Scientist: The target is a response regulator transcription factor from Nocardiopsis, and the binder is an antibody Fv.

Target sequence: MQTHPWSPYAGPPLCPEAVEDLTERELQVLLLVASGYSNREISRRMTVTERTVKAHITRIFEKLGVESRVQAALTFVVSRCPACSALVAHDRAAADTAREA

Starting heavy-chain and light-chain sequences: VH: EVQLQESGPSLVKPSQTLSLTCSVTGDSVTSGSWSWIRKFPGNKLEYMGYIGKRGSTLYHPSLKSRISITRDTSKNQHYLQLSSVTTEDTATYYCANIHKGYWGEGTLVTVSA VL: DIVLTQSPATLSVTPGDSVSLSCRASQSVLKLLHWYQQKSHESPRLLIKYASTLQSGIPSRFSGSGSGTDFTLSINSVETEDFGMYFCQQNRYQPKTFGGGTKLEIK

Co-folded model of the target and the binder:
């Protein structure tokens, strides 16, 4: 019987299904955040102000229930890779499920 | 306009499997997460689980051993199966997409001998 | 599981009164708290998302406030069509949970 010897995620629970409640604009911003772009780079690519980018990011954090860009990016990744969910899970059952996928 | 409609038997005997269908029109069953929620006598609501955009499922821990949520994308339907039912499973069952705010009309399922 | 405690369990009012319904979470759900109305023999109707965002088609007499653990649904000048059950629902933690409800009834 093998348990995953480490679960690297110790932050708040992630809710990958919450990505569905993002507007298309918010999803575009989240993709760029997950790609590692700064607010300035995002504002340039989307032809909006940095203030507008910050407002989108604030709304994204509220909708996803996260407190950082790293957590937002992890939420996005898990939403695209269900098998990855055990790496951010808080219990053994979820970890075992992700290992099998 | 998006509409959700539950269908299935209204009476199920103890120890049998409760099987319900949710038919979705106006949106795709692959567009998001589709859920089953039930309302017990006494107005207690329970979120039973969902099937996600990419087909993964998440279930309420108390139901995990008895519940299955599946879908058929060609029919644009998703399904609830709850095995080994007892009278405590008597409830009104709703299918929903809680993120978009879509709810079916609900269907009362009574479990009795 | 996150317990959502709604109070009062029943609120008897006369149309035109203004009321506040409370929802308290057993731990912080940030703003991932939603409010539903359910009238007899109807499906739940989403009123408020994310503690305070009024949904399209919902009358402006409804409003929501709070974050973390303490949340309030307010109805300014209750109308006869507002009587029914009100539930809060949290989306931060699995399993997703509902409050026990507040029944708003005519005095």
């Amino acid at each position: 019987m093998q348990t995953h010897p480490w679960s690297p995620y110790a932050g708040p629970p992630l809710c990958p299904e919450a990505v569905e409640d993002l507007t298309e604009r918010e999803l575009q911003v989240l993709l760029l955040v997950a790609s590692g772009y700064s607010n300035r780079e995002i504002s340039r690519r989307m032809t909006v102000t940095e203030r507008t980018v910050k407002a989108h990011i604030t709304r994204i954090f509220e909708k996803l229930g996260v407190e950082s860009r790293v957590q937002a990016a992890l939420t996005f990744v898990v939403s695209r890779c269900p098998a990855c969910s055990a790496l951010v899970a808080h219990d053994r059952a979820a970890a075992d499920t992700a290992r099998e996928a | 306009e998006v509409q959700l409609q539950e269908s299935g038997p209204s009476l199920v005997k103890p120890s049998q499997t409760l099987s319900l269908t949710c038919s979705v029109t106006g949106d795709s069953v692959t567009s998001g997460s589709w859920s089953w929620i039930r309302k017990f006598p006494g107005n207690k609501l329970e979120y039973m689980g969902y099937i996600g955009k990419r087909g993964s499922t998440l279930y309420h821990p108390s139901l995990k051993s008895r519940i299955s949520i599946t879908r058929d994308t060609s029919k644009n339907q998703h399904y609830l199966q709850l095995s080994s039912v007892t009278t405590e499973d008597t409830a009104t069952y709703y299918c929903a997409n809680i993120h978009k705010g879509y709810w079916g009309e609900g269907t009362l399922v009574t479990v009795s001998a | 599981d996150i317990v959502l405690t709604q109070s009062p369990a029943t609120l008897s009012v006369t149309p035109g009164d203004s009321v506040s319904l409370s929802c308290r979470a057993s731990q912080s759900v940030l703003k991932l708290l939603h409010w539903y109305q359910q009238k007899s023999h109807e499906s739940p109707r989403l009123l408020i998302k994310y503690a305070s965002t009024l949904q399209s088609g919902i009358p402006s007499r409804f409003s929501g406030s709070g974050s973390g653990t303490d949340f309030t649904l307010s109805i300014n000048s209750v109308e006869t069509e507002d009587f029914g059950m009100y539930f809060c629902q949290q989306n931060r933690y699995q399993p997703k949970t509902f409050g026990g409800g507040t029944k708003l009834e005519i005095k």

Everything here, structures and outcomes alike, is computed: we discuss predicted shifts in binding, and nobody has measured them. Residues are numbered straight along each chain. We are deciding which designs to keep, so should the light-chain K31R candidate bind worse than the template, which for now is the starting design?

Colleague: No, it is predicted to bind about the same, so the template stays as it is. Position 31 is in the first light-chain CDR. K31 only grazes the target's E62, while R31 forms a salt bridge with it. Both side chains are positively charged, so the swap keeps the character that suits an acidic neighbour. The new salt bridge brings no predicted gain, perhaps because it lies at the edge of the contact.

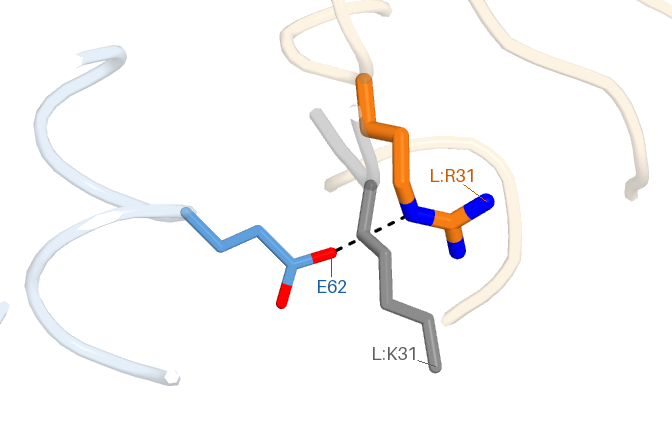
Light-chain K31R beside the target's E62, with the old side chain in gray, the new one in orange and the target in blue. Throughout, dashed lines are the polar contacts of just the one model drawn; the text goes by what most predictions agree on, which may be fewer bonds.

Scientist: Next is heavy-chain S56E, in the second heavy-chain CDR. Should it be avoided?

Colleague: No, the change is predicted to improve binding, and E56 joins the template. Both S56 and E56 pack against the target's P82, so the direct contact hardly explains the gain. The target's R80 is close by, and a negative charge may simply suit that basic surroundings better than a neutral serine. In the same model, heavy-chain H99 also picks up contacts with the target's E20 and D21, including a hydrogen bond to D21.

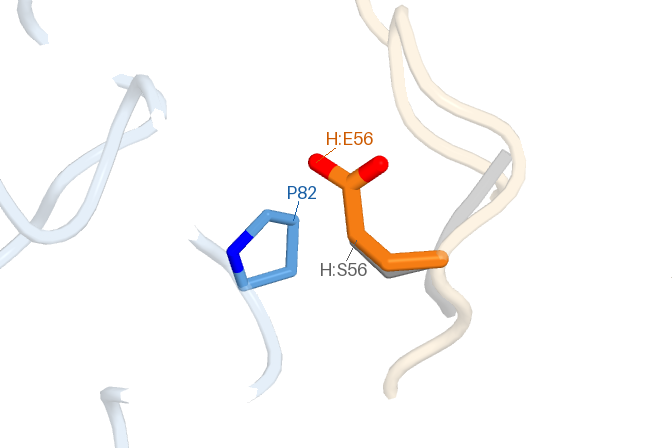
Heavy-chain S56E and the target's P82.

Scientist: Light-chain R92P puts a proline in the third light-chain CDR. Does it help or hurt?

Colleague: It hurts, and by a large margin in the predictions, so R92 stays. The contacts don't account for a drop that size: R92 only brushes the target's P12, P13 and G65, and P92 only brushes P13, L14 and C15. Proline is rigid, so it may disturb the shape of the loop, but that is a guess.

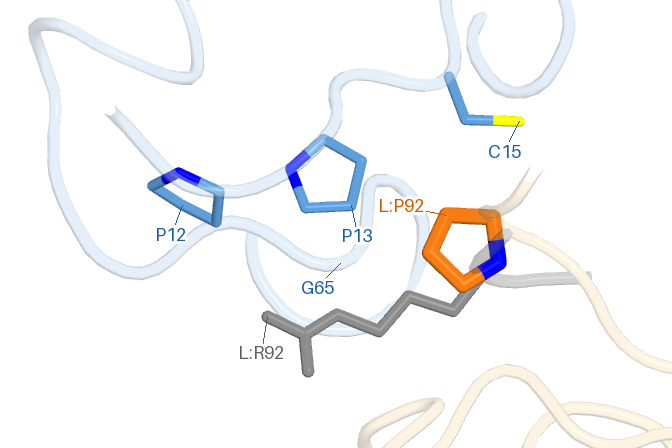
Light-chain R92P near the target's P12, P13, C15 and G65.

Scientist: Compare the light-chain Y50N candidate with the template: which should bind more tightly?

Colleague: The template, by prediction. Y50, in the second light-chain CDR, hydrogen-bonds to the target's D21 and packs on D21 and K63. N50 is left with a faint touch on K63. Asparagine is polar but smaller and not aromatic, so it probably can't replace both the hydrogen bond and the packing surface. Y50 is kept.

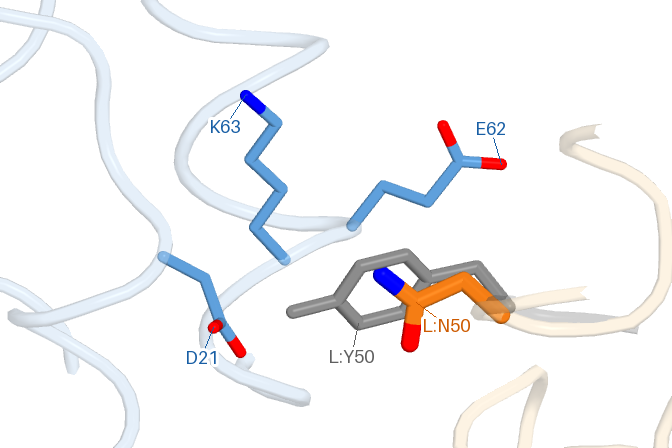
Light-chain Y50N with the target's D21, E62 and K63.

Scientist: Here is a double change, heavy-chain G32N+light-chain Y50K. Good idea or bad idea for binding?

Colleague: A bad idea; predicted binding falls far below the template, which is unchanged. In the template, heavy-chain G32 makes only a light touch on the target's E20, while light-chain Y50 holds D21 and K63 as before. For the candidate, the model can't place either new side chain with any confidence, so there are no contacts to reason from. A lysine at 50 would sit near the target's K63, and like charges repel, which may contribute. The two changes came together, so the loss can't be divided between them.

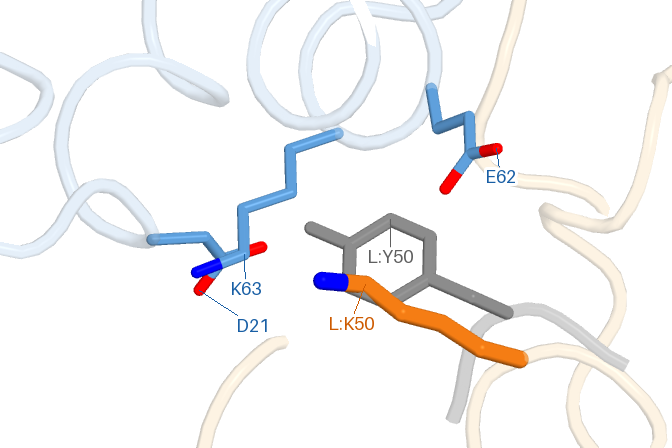
The light-chain Y50K part of the double change, with the target's D21, E62 and K63.

Scientist: Now heavy-chain H99Y, in the third heavy-chain CDR. Should this one bind worse than the template?

Colleague: No, it is predicted to bind better, and Y99 enters the template alongside E56. H99 packs on the target's E17, E20 and D21 and hydrogen-bonds to D21. Y99 gives up that hydrogen bond for one to E17, keeps the packing and extends it to A18. Heavy-chain N97 also gains a hydrogen bond to E20. Tyrosine's larger aromatic ring, which still carries a polar group, is a plausible reason.

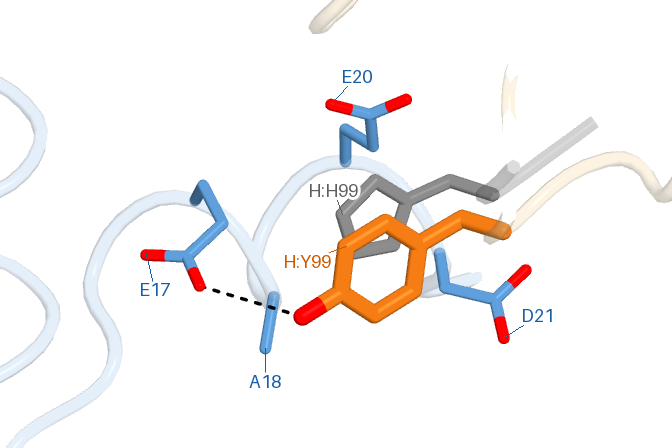
Heavy-chain H99Y among the target's E17, A18, E20 and D21.

Scientist: And heavy-chain Y99G, at the same position: should it be avoided?

Colleague: Yes, predicted binding drops, and Y99 stays. Glycine has no side chain to offer, so the hydrogen bond to the target's E17 and the packing on E17, A18, E20 and D21 shrink to a slight touch on D21. The N97 hydrogen bond to E20 goes too.

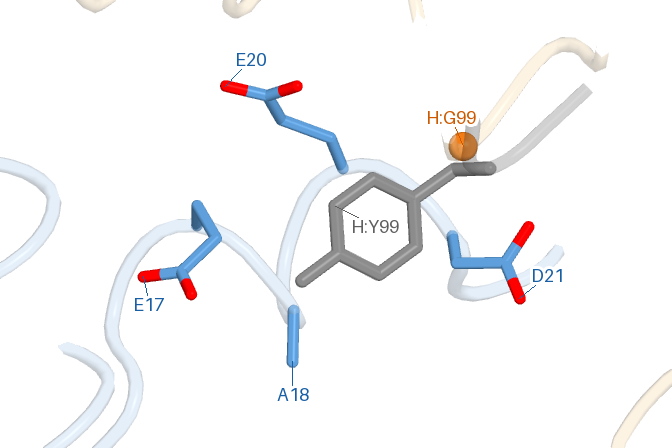
Heavy-chain Y99G among the target's E17, A18, E20 and D21.

Scientist: Does light-chain Y93W help or hurt?

Colleague: Neither, as far as the predictions can tell, so Y93 is retained. Position 93 is in the third light-chain CDR, and both tyrosine and tryptophan pack on the target's P13. One aromatic ring seems to serve a proline about as well as another here.

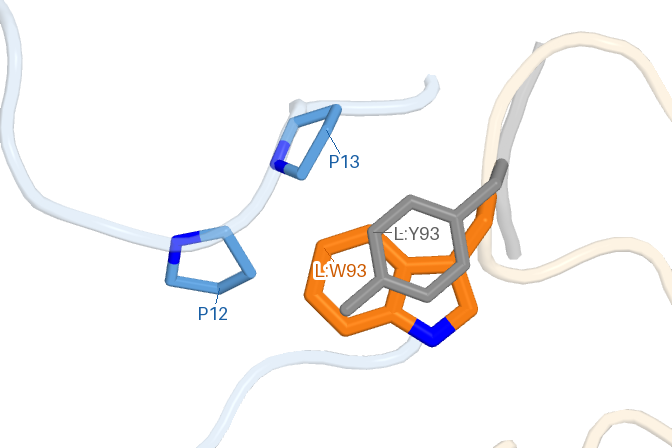
Light-chain Y93W against the target's P12 and P13.

Scientist: Compare heavy-chain R54L with the template: which should bind the target more tightly?

Colleague: Neither; they look equivalent in the predictions, and R54 stays. R54, in the second heavy-chain CDR, packs on the target's R80 and P82 and hydrogen-bonds to the backbone of S79, but its positive charge sits close to that of R80. L54 keeps the packing and loses the hydrogen bond. Removing the like-charge clash may roughly pay for that loss.

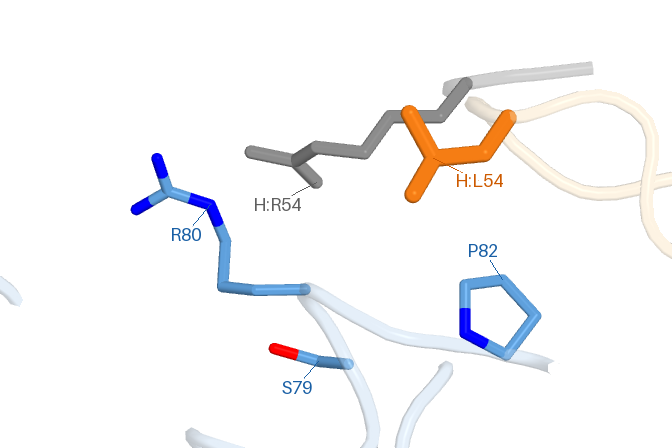
Heavy-chain R54L near the target's S79, R80 and P82.

Scientist: Heavy-chain R54S+Y99H, then: good idea or bad idea?

Colleague: A bad idea; binding is predicted to weaken, so both template residues remain. S54 keeps only a faint contact with the target's P82, losing the S79 hydrogen bond and the packing on R80. H99 swaps the hydrogen bond to E17 for one to D21 and drops A18, and N97 loses its bond to E20. Histidine at 99 already ranked below tyrosine when that change was made alone, so it probably accounts for some of the loss. Whether S54 adds to it is not isolated.

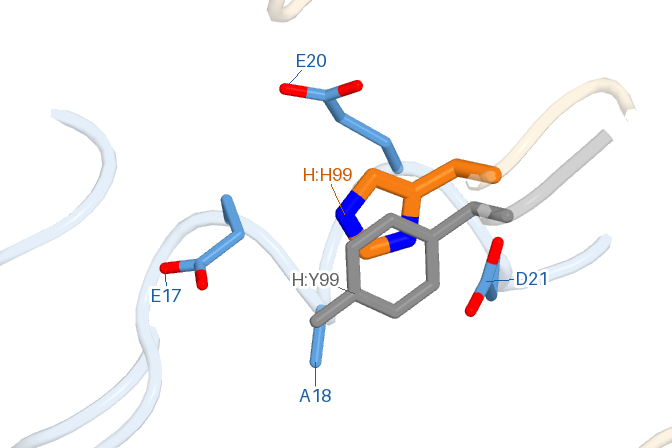
The heavy-chain Y99H part of the double change, with the target's E17, A18, E20 and D21.

Scientist: What about heavy-chain E56R? Should it bind worse than the template?

Colleague: Yes, far worse by prediction, so E56 stays. R56 still packs on the target's P82, so again the direct contact isn't the story. Around it, R54 loses its hydrogen bond to the S79 backbone and its packing on P82, and N97 loses its bond to E20, while heavy-chain K53 gains packing on E20. Placing a positive charge near R54 and the target's R80 likely adds repulsion where glutamate would offer attraction.

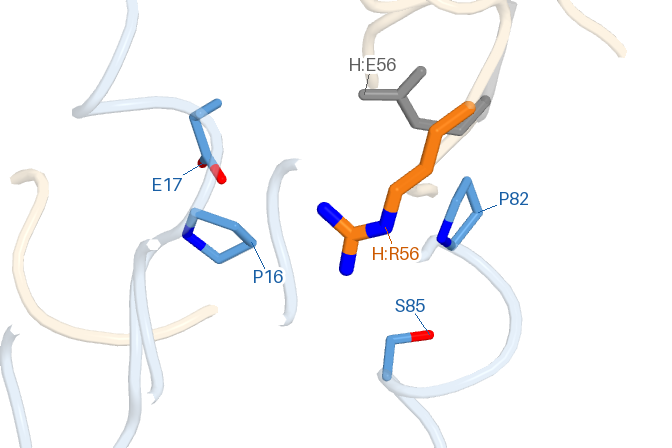
Heavy-chain E56R with the target's P16, E17, P82 and S85.

Scientist: A light-chain pair next, L32R+R92K. Should it be avoided?

Colleague: No, it is predicted to improve binding, and both changes join the template. L32, in the first light-chain CDR, packs on the target's G65; R32 keeps that and adds a hydrogen bond to the backbone of K63. At 92, arginine's packing on P13 gives way to lysine's hydrogen bond to the backbone of G65. Two other hydrogen bonds disappear, from heavy-chain N97 to E20 and from light-chain Q94 to E17. Long polar side chains reaching exposed backbone may be the benefit, but this candidate can't say which change matters.

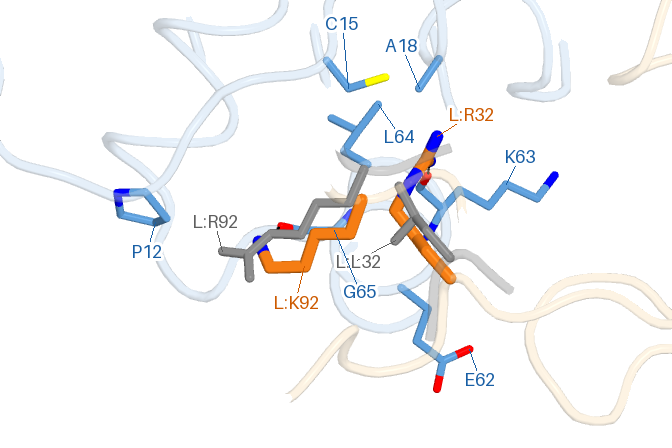
Light-chain L32R+R92K around the target's P12, C15, A18, E62, K63, L64 and G65.

Scientist: Does light-chain Y50L help or hurt?

Colleague: It hurts, with a large predicted loss, and Y50 stays. L50 still packs on the target's D21 and K63 but can't make the hydrogen bond to D21. R32 now forms a salt bridge with D21 and packs on A18, and Q94 regains its bond to E17, yet heavy-chain Y99 loses its hydrogen bond to E17 and its packing on A18. Greasy bulk alone doesn't seem to replace tyrosine's polar group beside an acid.

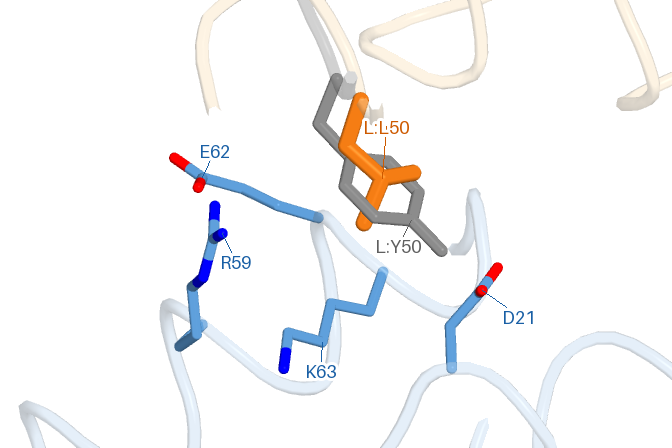
Light-chain Y50L with the target's D21, R59, E62 and K63.

Scientist: Compare heavy-chain Y50K with the template: which should bind more tightly?

Colleague: The template, by prediction, so heavy-chain Y50 is kept. This tyrosine, in the second heavy-chain CDR, packs on the target's E17 and hydrogen-bonds to it. K50 has the opposite charge to E17 but barely reaches it in the model, and Y99 loses its packing on E20. Opposite charge seems to be no help without real contact.

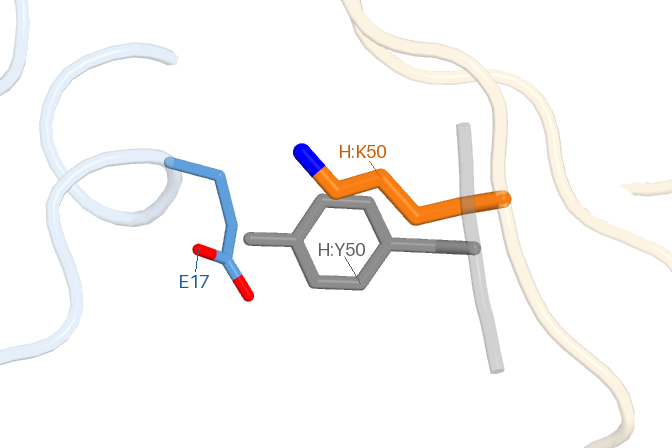
Heavy-chain Y50K beside the target's E17.

Scientist: Light-chain R32P: good idea or bad idea?

Colleague: Neither, really; predicted binding holds steady, and R32 stays. P32 loses the hydrogen bond to the K63 backbone but still packs on the target's G65. That bond may therefore be worth little, which leaves open how much R32 gave to the earlier pair.

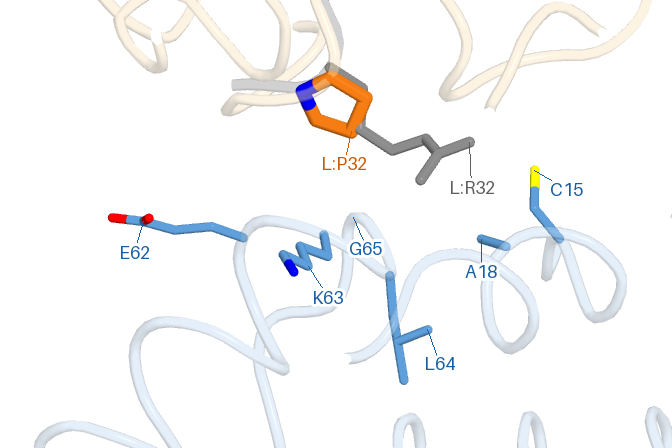
Light-chain R32P near the target's C15, A18, E62, K63, L64 and G65.

Scientist: So which design is the best overall?

Colleague: The template as it now stands: the starting design with heavy-chain S56E+H99Y and light-chain L32R+R92K. It is predicted to bind far better than the start, with a confidently modelled interface.

Final heavy-chain and light-chain sequences: VH: EVQLQESGPSLVKPSQTLSLTCSVTGDSVTSGSWSWIRKFPGNKLEYMGYIGKRGETLYHPSLKSRISITRDTSKNQHYLQLSSVTTEDTATYYCANIYKGYWGEGTLVTVSA VL: DIVLTQSPATLSVTPGDSVSLSCRASQSVLKRLHWYQQKSHESPRLLIKYASTLQSGIPSRFSGSGSGTDFTLSINSVETEDFGMYFCQQNKYQPKTFGGGTKLEIK

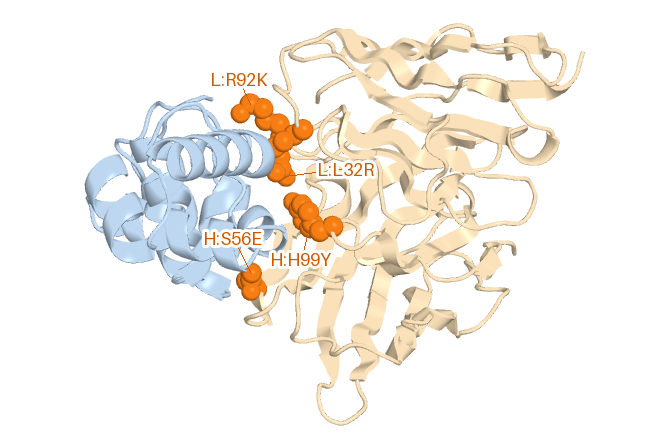
The whole final complex, with the target in pale blue, the binder in pale orange and the side chains that differ from the start as orange spheres.

Scientist: What does this target want from a binder?

Colleague: The predictions favor tyrosines that both pack and hydrogen-bond around the acidic patch of E17, E20 and D21. Heavy-chain 99 does best with tyrosine, ahead of histidine, and glycine is poor. Heavy-chain Y50 outranks lysine. Light-chain Y50 outranks asparagine and leucine, and lysine fared badly there in a pair. Heavy-chain S33 and light-chain K49 and K96 also engage these acids, though none was varied.

Near R80 and P82, glutamate is favored at heavy-chain 56 over serine, and arginine is best avoided. Heavy-chain 54 accepts arginine or leucine; serine there was tried only alongside another change.

At the light-chain edge, 31 takes lysine or arginine, 93 takes tyrosine or tryptophan, and 32 takes arginine or proline. At 92, proline is the one to avoid; lysine looks promising, but it was tested only together with R32.